# A nanobody against an HMA domain-containing protein

The starting design is a 120-residue nanobody that sits across a helix and a neighbouring strand of its target, an HMA domain-containing protein.

Target sequence: METTTYPVTGMTCGHCVTSVTAEVSRIPGVTDVAVDLAGGTVTVSADRAIDRETVRAAVDEAGYELGGAS

Starting nanobody: QLQLVESGGGLVQAGGSMRLSCAASGTFEIALMGWHRQAPGKQRELVARIIRDYARYDDSVKGRFTISRDNTKNTVYLQMNSLKVEDTAVYYCAALTPSTYLRLSEFAYWGQGTQVTVSS

This is the structural model for those sequences.
Amino acid sequence: METTTYPVTGMTCGHCVTSVTAEVSRIPGVTDVAVDLAGGTVTVSADRAIDRETVRAAVDEAGYELGGAS
Amino acid sequence: QLQLVESGGGLVQAGGSMRLSCAASGTFEIALMGWHRQAPGKQRELVARIIRDYARYDDSVKGRFTISRDNTKNTVYLQMNSLKVEDTAVYYCAALTPSTYLRLSEFAYWGQGTQVTVSS
Repeated sequence: METTTYPVTGMTCGHCVTSVTAEVSRIPGVTDVAVDLAGGTVTVSADRAIDRETVRAAVDEAGYELGGAS
Repeated sequence: QLQLVESGGGLVQAGGSMRLSCAASGTFEIALMGWHRQAPGKQRELVARIIRDYARYDDSVKGRFTISRDNTKNTVYLQMNSLKVEDTAVYYCAALTPSTYLRLSEFAYWGQGTQVTVSS
């Protein structure tokens, strides 16, 4: 099981949180998703390693941007 | 205050079908809805969950159960086909509202449960 936290920019409301959660939850191998608006993060738990680009694409599909590594 | 009301449970023969419904009262937007079940002497386990139109199922029910959601009425359904005696349990509706924090594995609101009994 792998758990990774990514910064996400552009989230300003609860609907944003729902959208990011829904799109990231579609990624094959993802078992849990947690989104924290105040911290500006998404935490992805999976039964395998998930490429950063795969997560970025899902966040982009939700309408937001995966932030830099810092 | 969000309230969840389950309906549709009861007694059914093995191999049969049953549809559970759960209606959420109130004006709250619902981010996530799902069904859990608890058999006597066992821990409560996730059966199915749905966020928007993306559904996830426990392996024991894949292909037999279908979760769906009526977007116009905060209502979730669980269609249960090819029922087995081992599906006998209290089935709980659960929900999570949008907030500044959301985790798919942590439901905040729970119904009272509806009994499903599958007889041979």

Numbering runs sequentially along each chain. The nanobody's CDR1 and CDR2 loops lie along the target helix, from His15 to Arg26. In CDR3, binder Thr100, Leu102 and Leu104 form backbone hydrogen bonds with target Leu37, Val35 and Val33, respectively. The structures and outcomes here are all computed predictions, with no binding measurements behind them.

1. What does Y101P/L102E/R103Q do to the starting design? Predicted affinity falls. Binder Tyr101 lay along the target strand, Leu102 against target Val17 and Thr21, and Arg103 in a salt bridge with target Asp32. The variant has no reliable pose. A proline in the paired strand, a buried charge or the loss of the salt bridge could each be responsible.

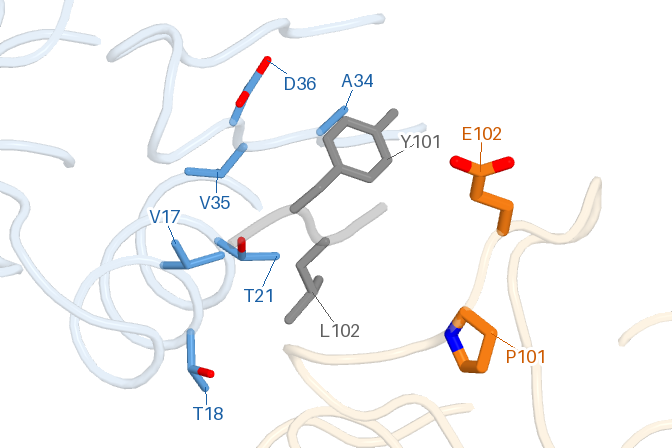
L102E and Y101P are laid onto the earlier pose, with old side chains gray, new ones orange, and target Val17, Thr18, Thr21 and Ala34 to Asp36 blue. Throughout, dashed lines are the polar contacts of just the one model drawn; the description keeps to bonds found in a majority of the models.

2. How does T100F/R103F fare? It is a poorer predicted binder. Binder Thr100 rested on target Leu37, and binder Arg103 paired with target Asp32. Phenylalanine may crowd the first site and cannot supply the second's charge, but the variant's placement is too uncertain to tell which matters.

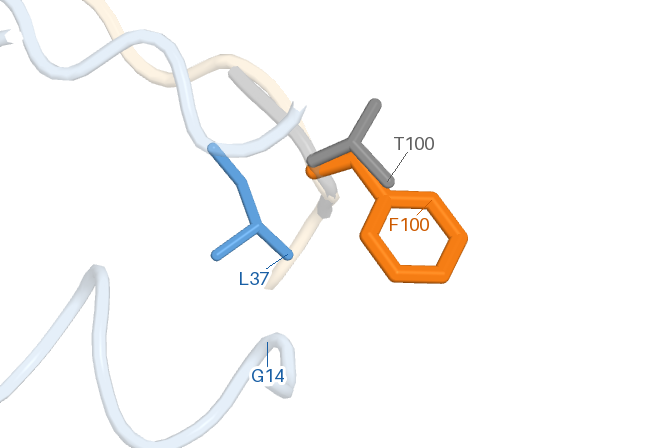
T100F is shown with target Gly14 and Leu37.

3. What follows from L102W/S105R? The design is less likely to bind, by the model. Binder Leu102 fitted against target Val17 and Thr21, while binder Ser105 hydrogen-bonded to target Asp32. No dependable pose emerges, and either larger side chain might hold CDR3 away from the strand.

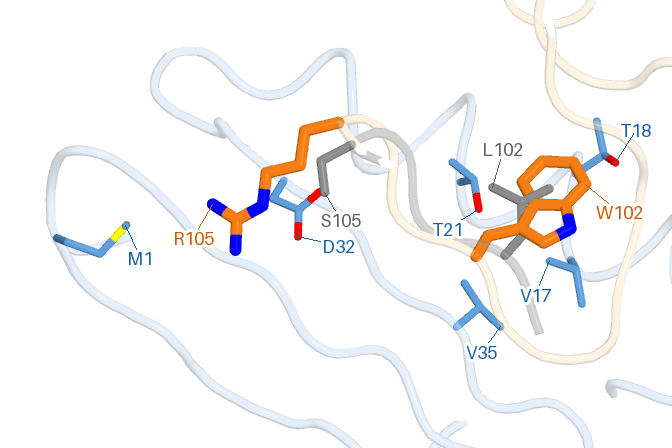
L102W and S105R appear with target Val17, Thr18, Thr21, Asp32 and Val35.

4. What does P98V do on its own? Predicted affinity rises sharply, and this becomes the running best. In CDR3, Pro98 touched target Gly14, whereas Val98 also reaches target His15. Binder Glu29 gains packing against target His15, and binder Leu102 against target Thr18, though binder Tyr54 loses its hydrogen bond to target Arg26. Valine probably fits the start of the helix better while freeing the backbone from proline's ring.

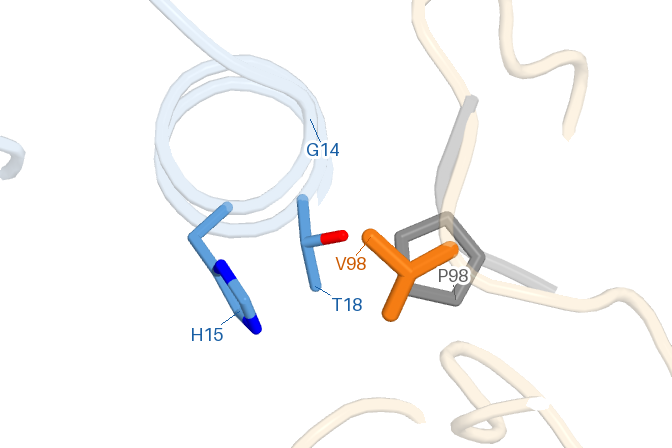
P98V is shown beside target Gly14, His15 and Thr18.

5. How does I51F/Y54W/T100V compare with the running best? It is predicted to bind much more weakly. Binder Ile51 covered target Thr18, Thr21 and Ala22, binder Tyr54 hydrogen-bonded to target Glu23, and binder Thr100 met target Leu37. The variant cannot be placed reliably. Larger rings may crowd the helix, but no change is isolated.

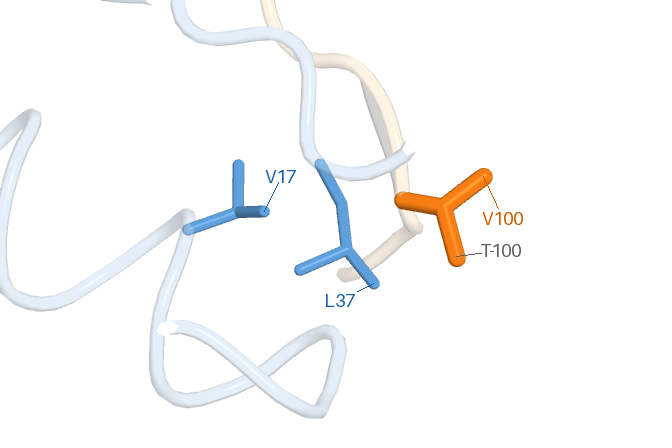
T100V appears with target Val17 and Leu37.

6. What comes of I51P/S99F/Y101R? Predicted affinity falls steeply. Binder Ile51 and Tyr101 rested on the target's helix and strand, respectively, while binder Ser99 only grazed target Gly14 and Val17. Disturbed packing on both surfaces is a plausible cause, though there is no trustworthy pose to check.

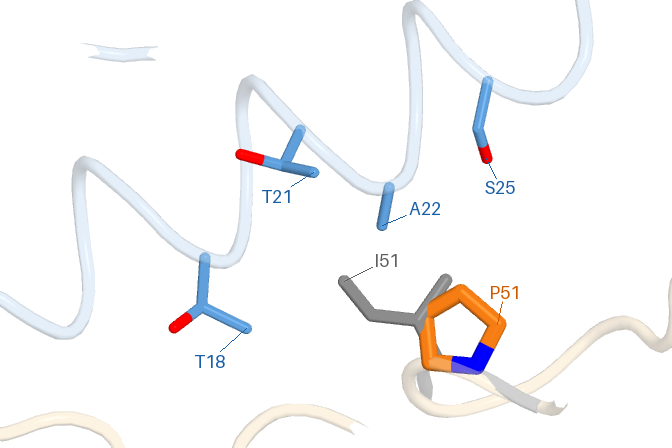
I51P is laid onto the earlier pose beside target Thr18, Thr21, Ala22 and Ser25.

7. What is the effect of L96I/T97A? The result is a better predicted binder, and both changes carry forward. Neither CDR3 position touches the target steadily, before or after. Elsewhere, binder Arg52 loses packing against target Ala22, and binder Leu102 against target Thr18. The contacts do not explain the gain.

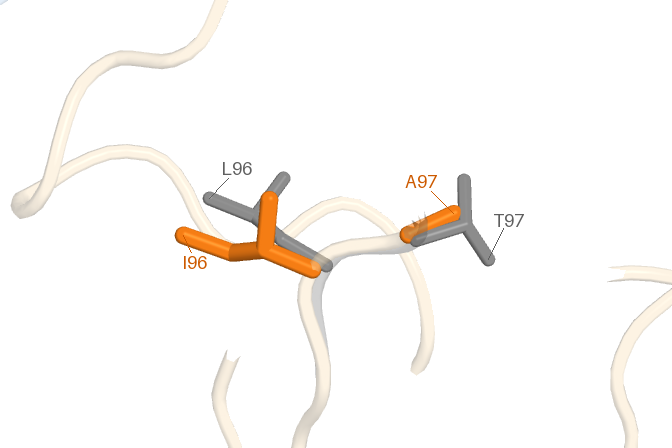
L96I and T97A are shown, with no target residue close enough to draw.

8. Where does R52S/V98A/S99Q lead? By the model, binding becomes far less likely. Binder Arg52 touched target Thr18 and hydrogen-bonded to target Ser19, but serine only brushes target Ala22. Binder Ala98 gives up valine's packing against target Gly14, and binder Gln99 stays as peripheral as its predecessor. The shortened side chains probably leave the helix poorly covered.

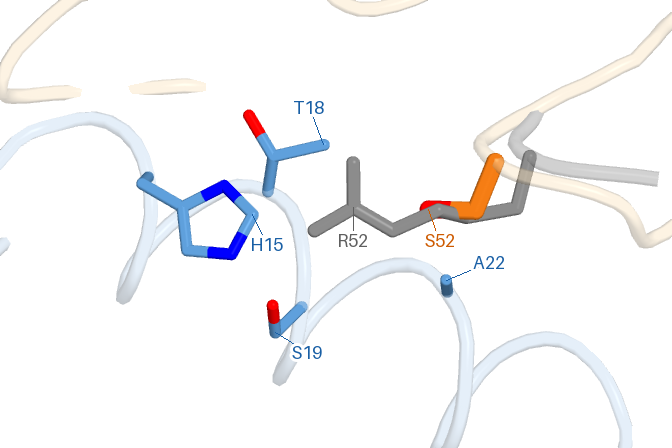
R52S appears with target His15, Thr18, Ser19 and Ala22.

9. What happens with R49T/Y101F/L102Y? This is a much poorer predicted binder. Binder Arg49 only skimmed target Ser25, while binder Tyr101 lay on target Ala34 and Asp36, and binder Leu102 on target Val17 and Thr21. Extra bulk at 102 is a suspect, but the pose is unresolved and this trial cannot separate the changes.

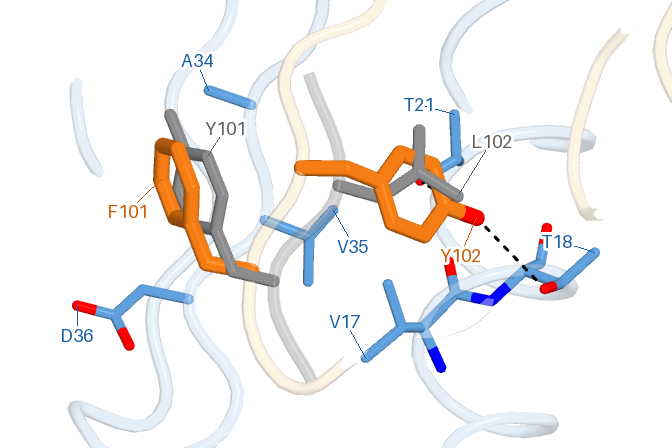
L102Y and Y101F are shown with target Val17, Thr18, Thr21 and Ala34 to Asp36.

10. How does E29W affect the design? Predicted affinity falls. In CDR1, Glu29 both touched and hydrogen-bonded to target His15, whereas tryptophan keeps only the packing. Binder Arg52 regains contact with target Ala22, but the result suggests that the histidine is better served by a hydrogen-bond acceptor than by a large ring.

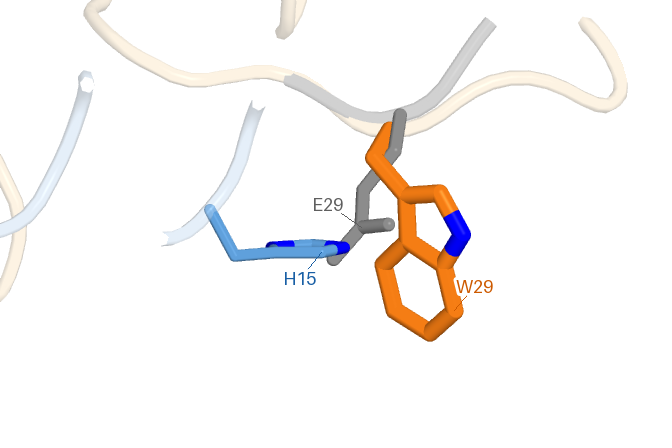
E29W is shown beside target His15.

11. What does L32V/R52L/Y54F do? The design is predicted to bind more tightly and becomes the running best. Binder Leu52 drops arginine's hydrogen bond to target Ser19 and lies against target Thr18 and Ala22. Binder Phe54 loses tyrosine's hydrogen bond to target Glu23 but covers target Ala22, Glu23 and Arg26. Nonpolar packing may suit this helix face, since exposed hydrogen bonds compete with water. Binder position 32 makes no steady contact either way, though it could contribute indirectly.

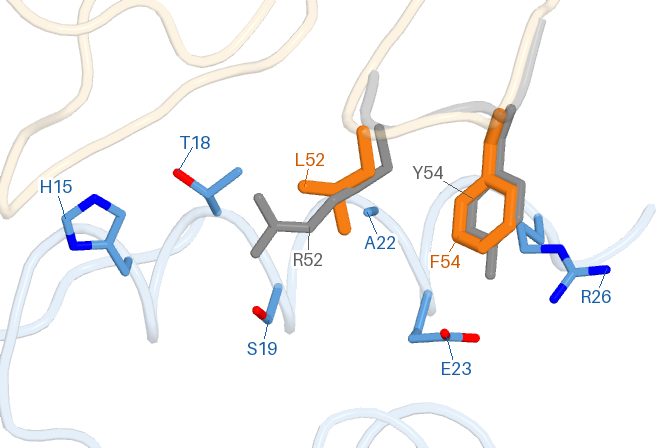
Y54F and R52L appear with target Thr18, Ser19, Ala22, Glu23 and Arg26.

12. What follows from F54R? It makes a poorer predicted binder. Binder Arg54 forms a salt bridge with target Glu23, but loses the ring's contact with target Ala22 and brings a positive charge close to target Arg26. Repulsion and lost packing probably outweigh the new pairing.

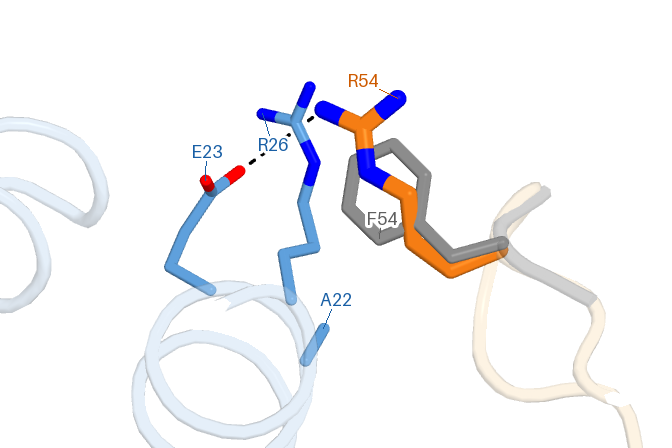
F54R is shown with target Ala22, Glu23 and Arg26.

13. How does V98P fare in this background? Predicted affinity drops sharply. Binder Val98 sat against target Gly14, while proline merely grazes target Thr18. Binder Glu29 also loses its packing against target His15. Together with trial 4, this suggests that valine helps seat the nanobody at the start of the helix.

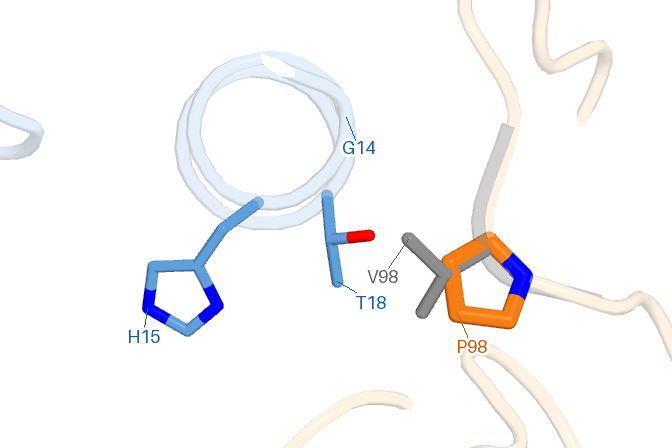
V98P appears beside target Gly14, His15 and Thr18.

14. What comes of F54Y/R56Y/L102Q? The variant is far less likely to bind, by the model. Binder Tyr54 recovers the hydrogen bond to target Glu23, but binder Tyr56 loses arginine's bonds to the backbone of target Ser25 and Val30. Binder Gln102 loses both leucine's helix packing and its backbone bond to target Val35. Binder Tyr101 now meets target Val17 and Thr21, and binder Thr100 loses its backbone bond to target Leu37. CDR3 seems to slip, perhaps because polar glutamine suits leucine's site poorly.

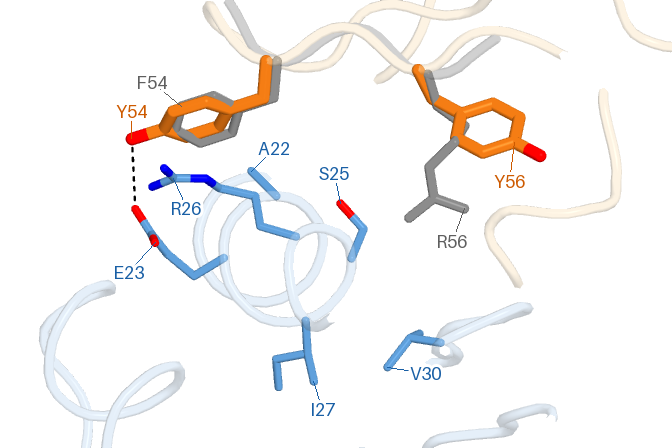
F54Y and R56Y are shown with target Ala22, Glu23, Ser25, Arg26 and Val30.

15. What does L102Y do alone? The design is predicted to bind far more weakly. Binder Tyr102 keeps leucine's contacts with target Val17, Thr21 and Val35, and adds packing and a hydrogen bond to target Thr18. These contacts do not explain the fall. The ring may strain the fit between helix and strand, so added contact need not mean a better design.

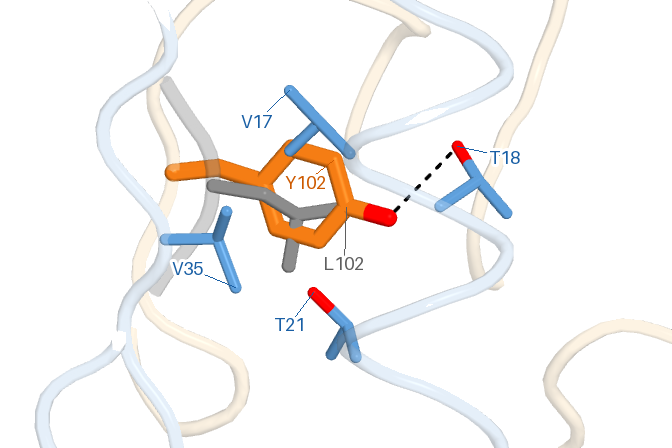
L102Y appears among target Val17, Thr18, Thr21 and Val35.

16. Where does I51P/S99G/L102I lead? Predicted affinity falls. Binder Pro51 keeps contact with target Ala22 but loses target Thr18 and Thr21, and binder Gly99 remains peripheral. Binder Ile102 preserves leucine's contacts and adds target Thr18. Lost packing at 51 is a plausible cause, despite new hydrogen bonds elsewhere to target Thr31 and Asp32, but the other changes may share the cost.

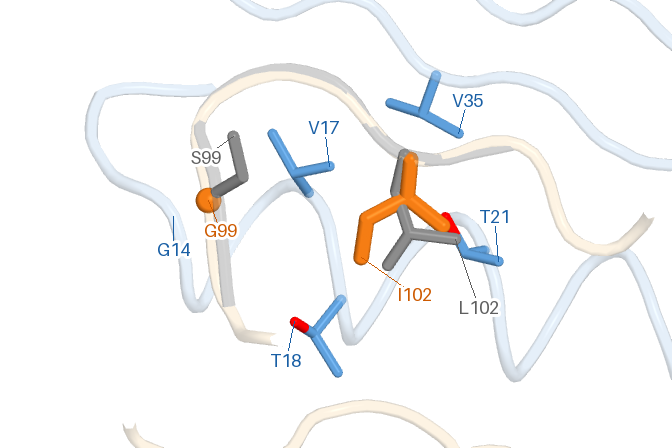
L102I and S99G are shown with target Gly14, Val17, Thr18, Thr21 and Val35.

17. What is the effect of L52G/V98P/L102F? A much poorer predicted binder results, with no reliable pose. Glycine removes the binder side chain that covered target Thr18 and Ala22, and phenylalanine puts a ring where leucine met target Val17 and Thr21. Since V98P was costly alone, it could account for much of the loss.

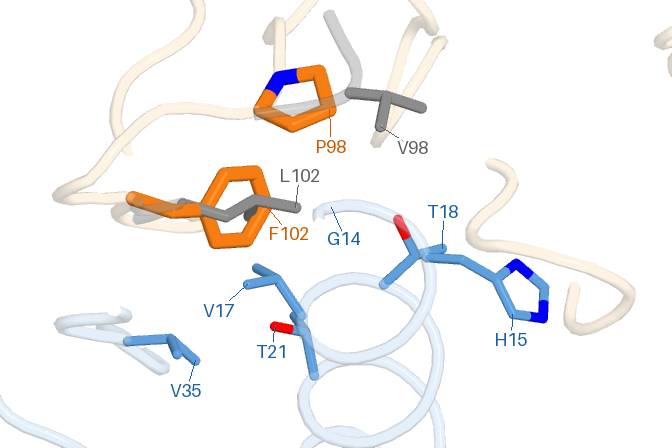
L102F and V98P appear with target Gly14, His15, Val17, Thr21 and Val35.

18. How does V98P/L102G compare? By the model, it is much less likely to bind. Binder Val98 rested on target Gly14, and binder Leu102 on target Val17 and Thr21. The variant's placement is uncertain, but glycine would presumably leave a gap beside the helix, adding to the cost of proline.

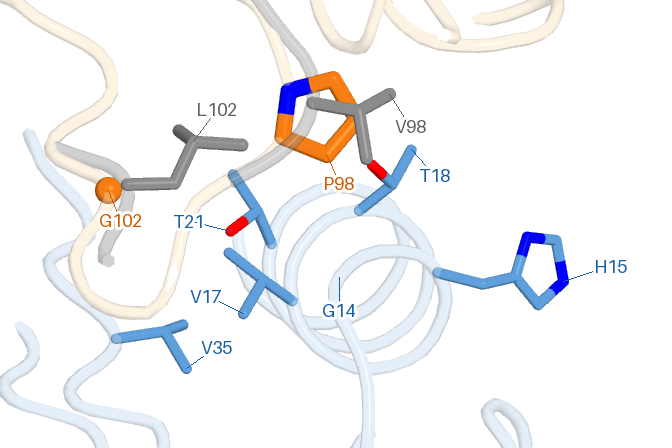
L102G and V98P are shown with target Gly14, His15, Val17, Thr21 and Val35.

The best design overall comes from trial 11 and carries L32V/R52L/Y54F/L96I/T97A/P98V. It is a far better predicted binder than the start, and its interface is modelled with confidence.

Final nanobody: QLQLVESGGGLVQAGGSMRLSCAASGTFEIAVMGWHRQAPGKQRELVARIILDFARYDDSVKGRFTISRDNTKNTVYLQMNSLKVEDTAVYYCAAIAVSTYLRLSEFAYWGQGTQVTVSS

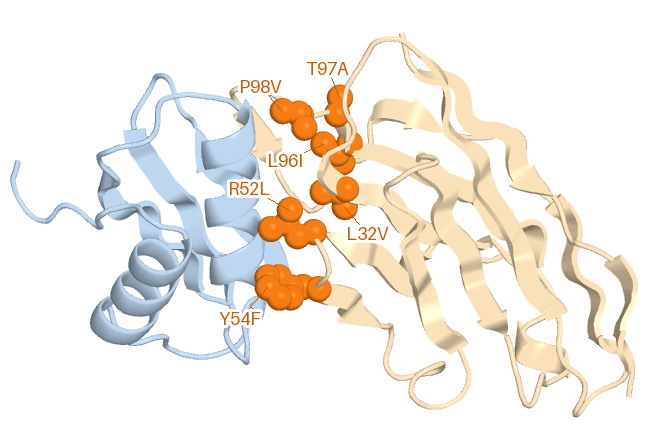
The whole final complex shows the target in pale blue and the binder in pale orange, with side chains that differ from the start as orange spheres.

Along the target strand, the predictions favor a CDR3 that keeps its backbone pairing through binder Thr100, Leu102 and Leu104, with Tyr101 lying across the strand and Arg103 and Ser105 engaging target Asp32. Binder position 102 appears to want a medium-sized aliphatic side chain. Every variant that replaces its leucine fares worse, although only tyrosine is tested alone.

Along the helix, the clearest preference is for valine over proline at binder position 98, beside target Gly14. The predictions also favor a hydrogen-bond acceptor, binder Glu29, for target His15. Nonpolar Ile51, Leu52 and Phe54 of the binder cover the helix face, and its Arg56 reaches the target backbone, though this evidence comes mostly from combined changes. Binder Val32, Ile96 and Ala97 accompany gains without steady target contact.

The predictions argue against proline at binder position 98, rings or polar groups at 102, tryptophan at 29, shortened side chains over the helix, and arginine at 54, where it faces the like charge of target Arg26.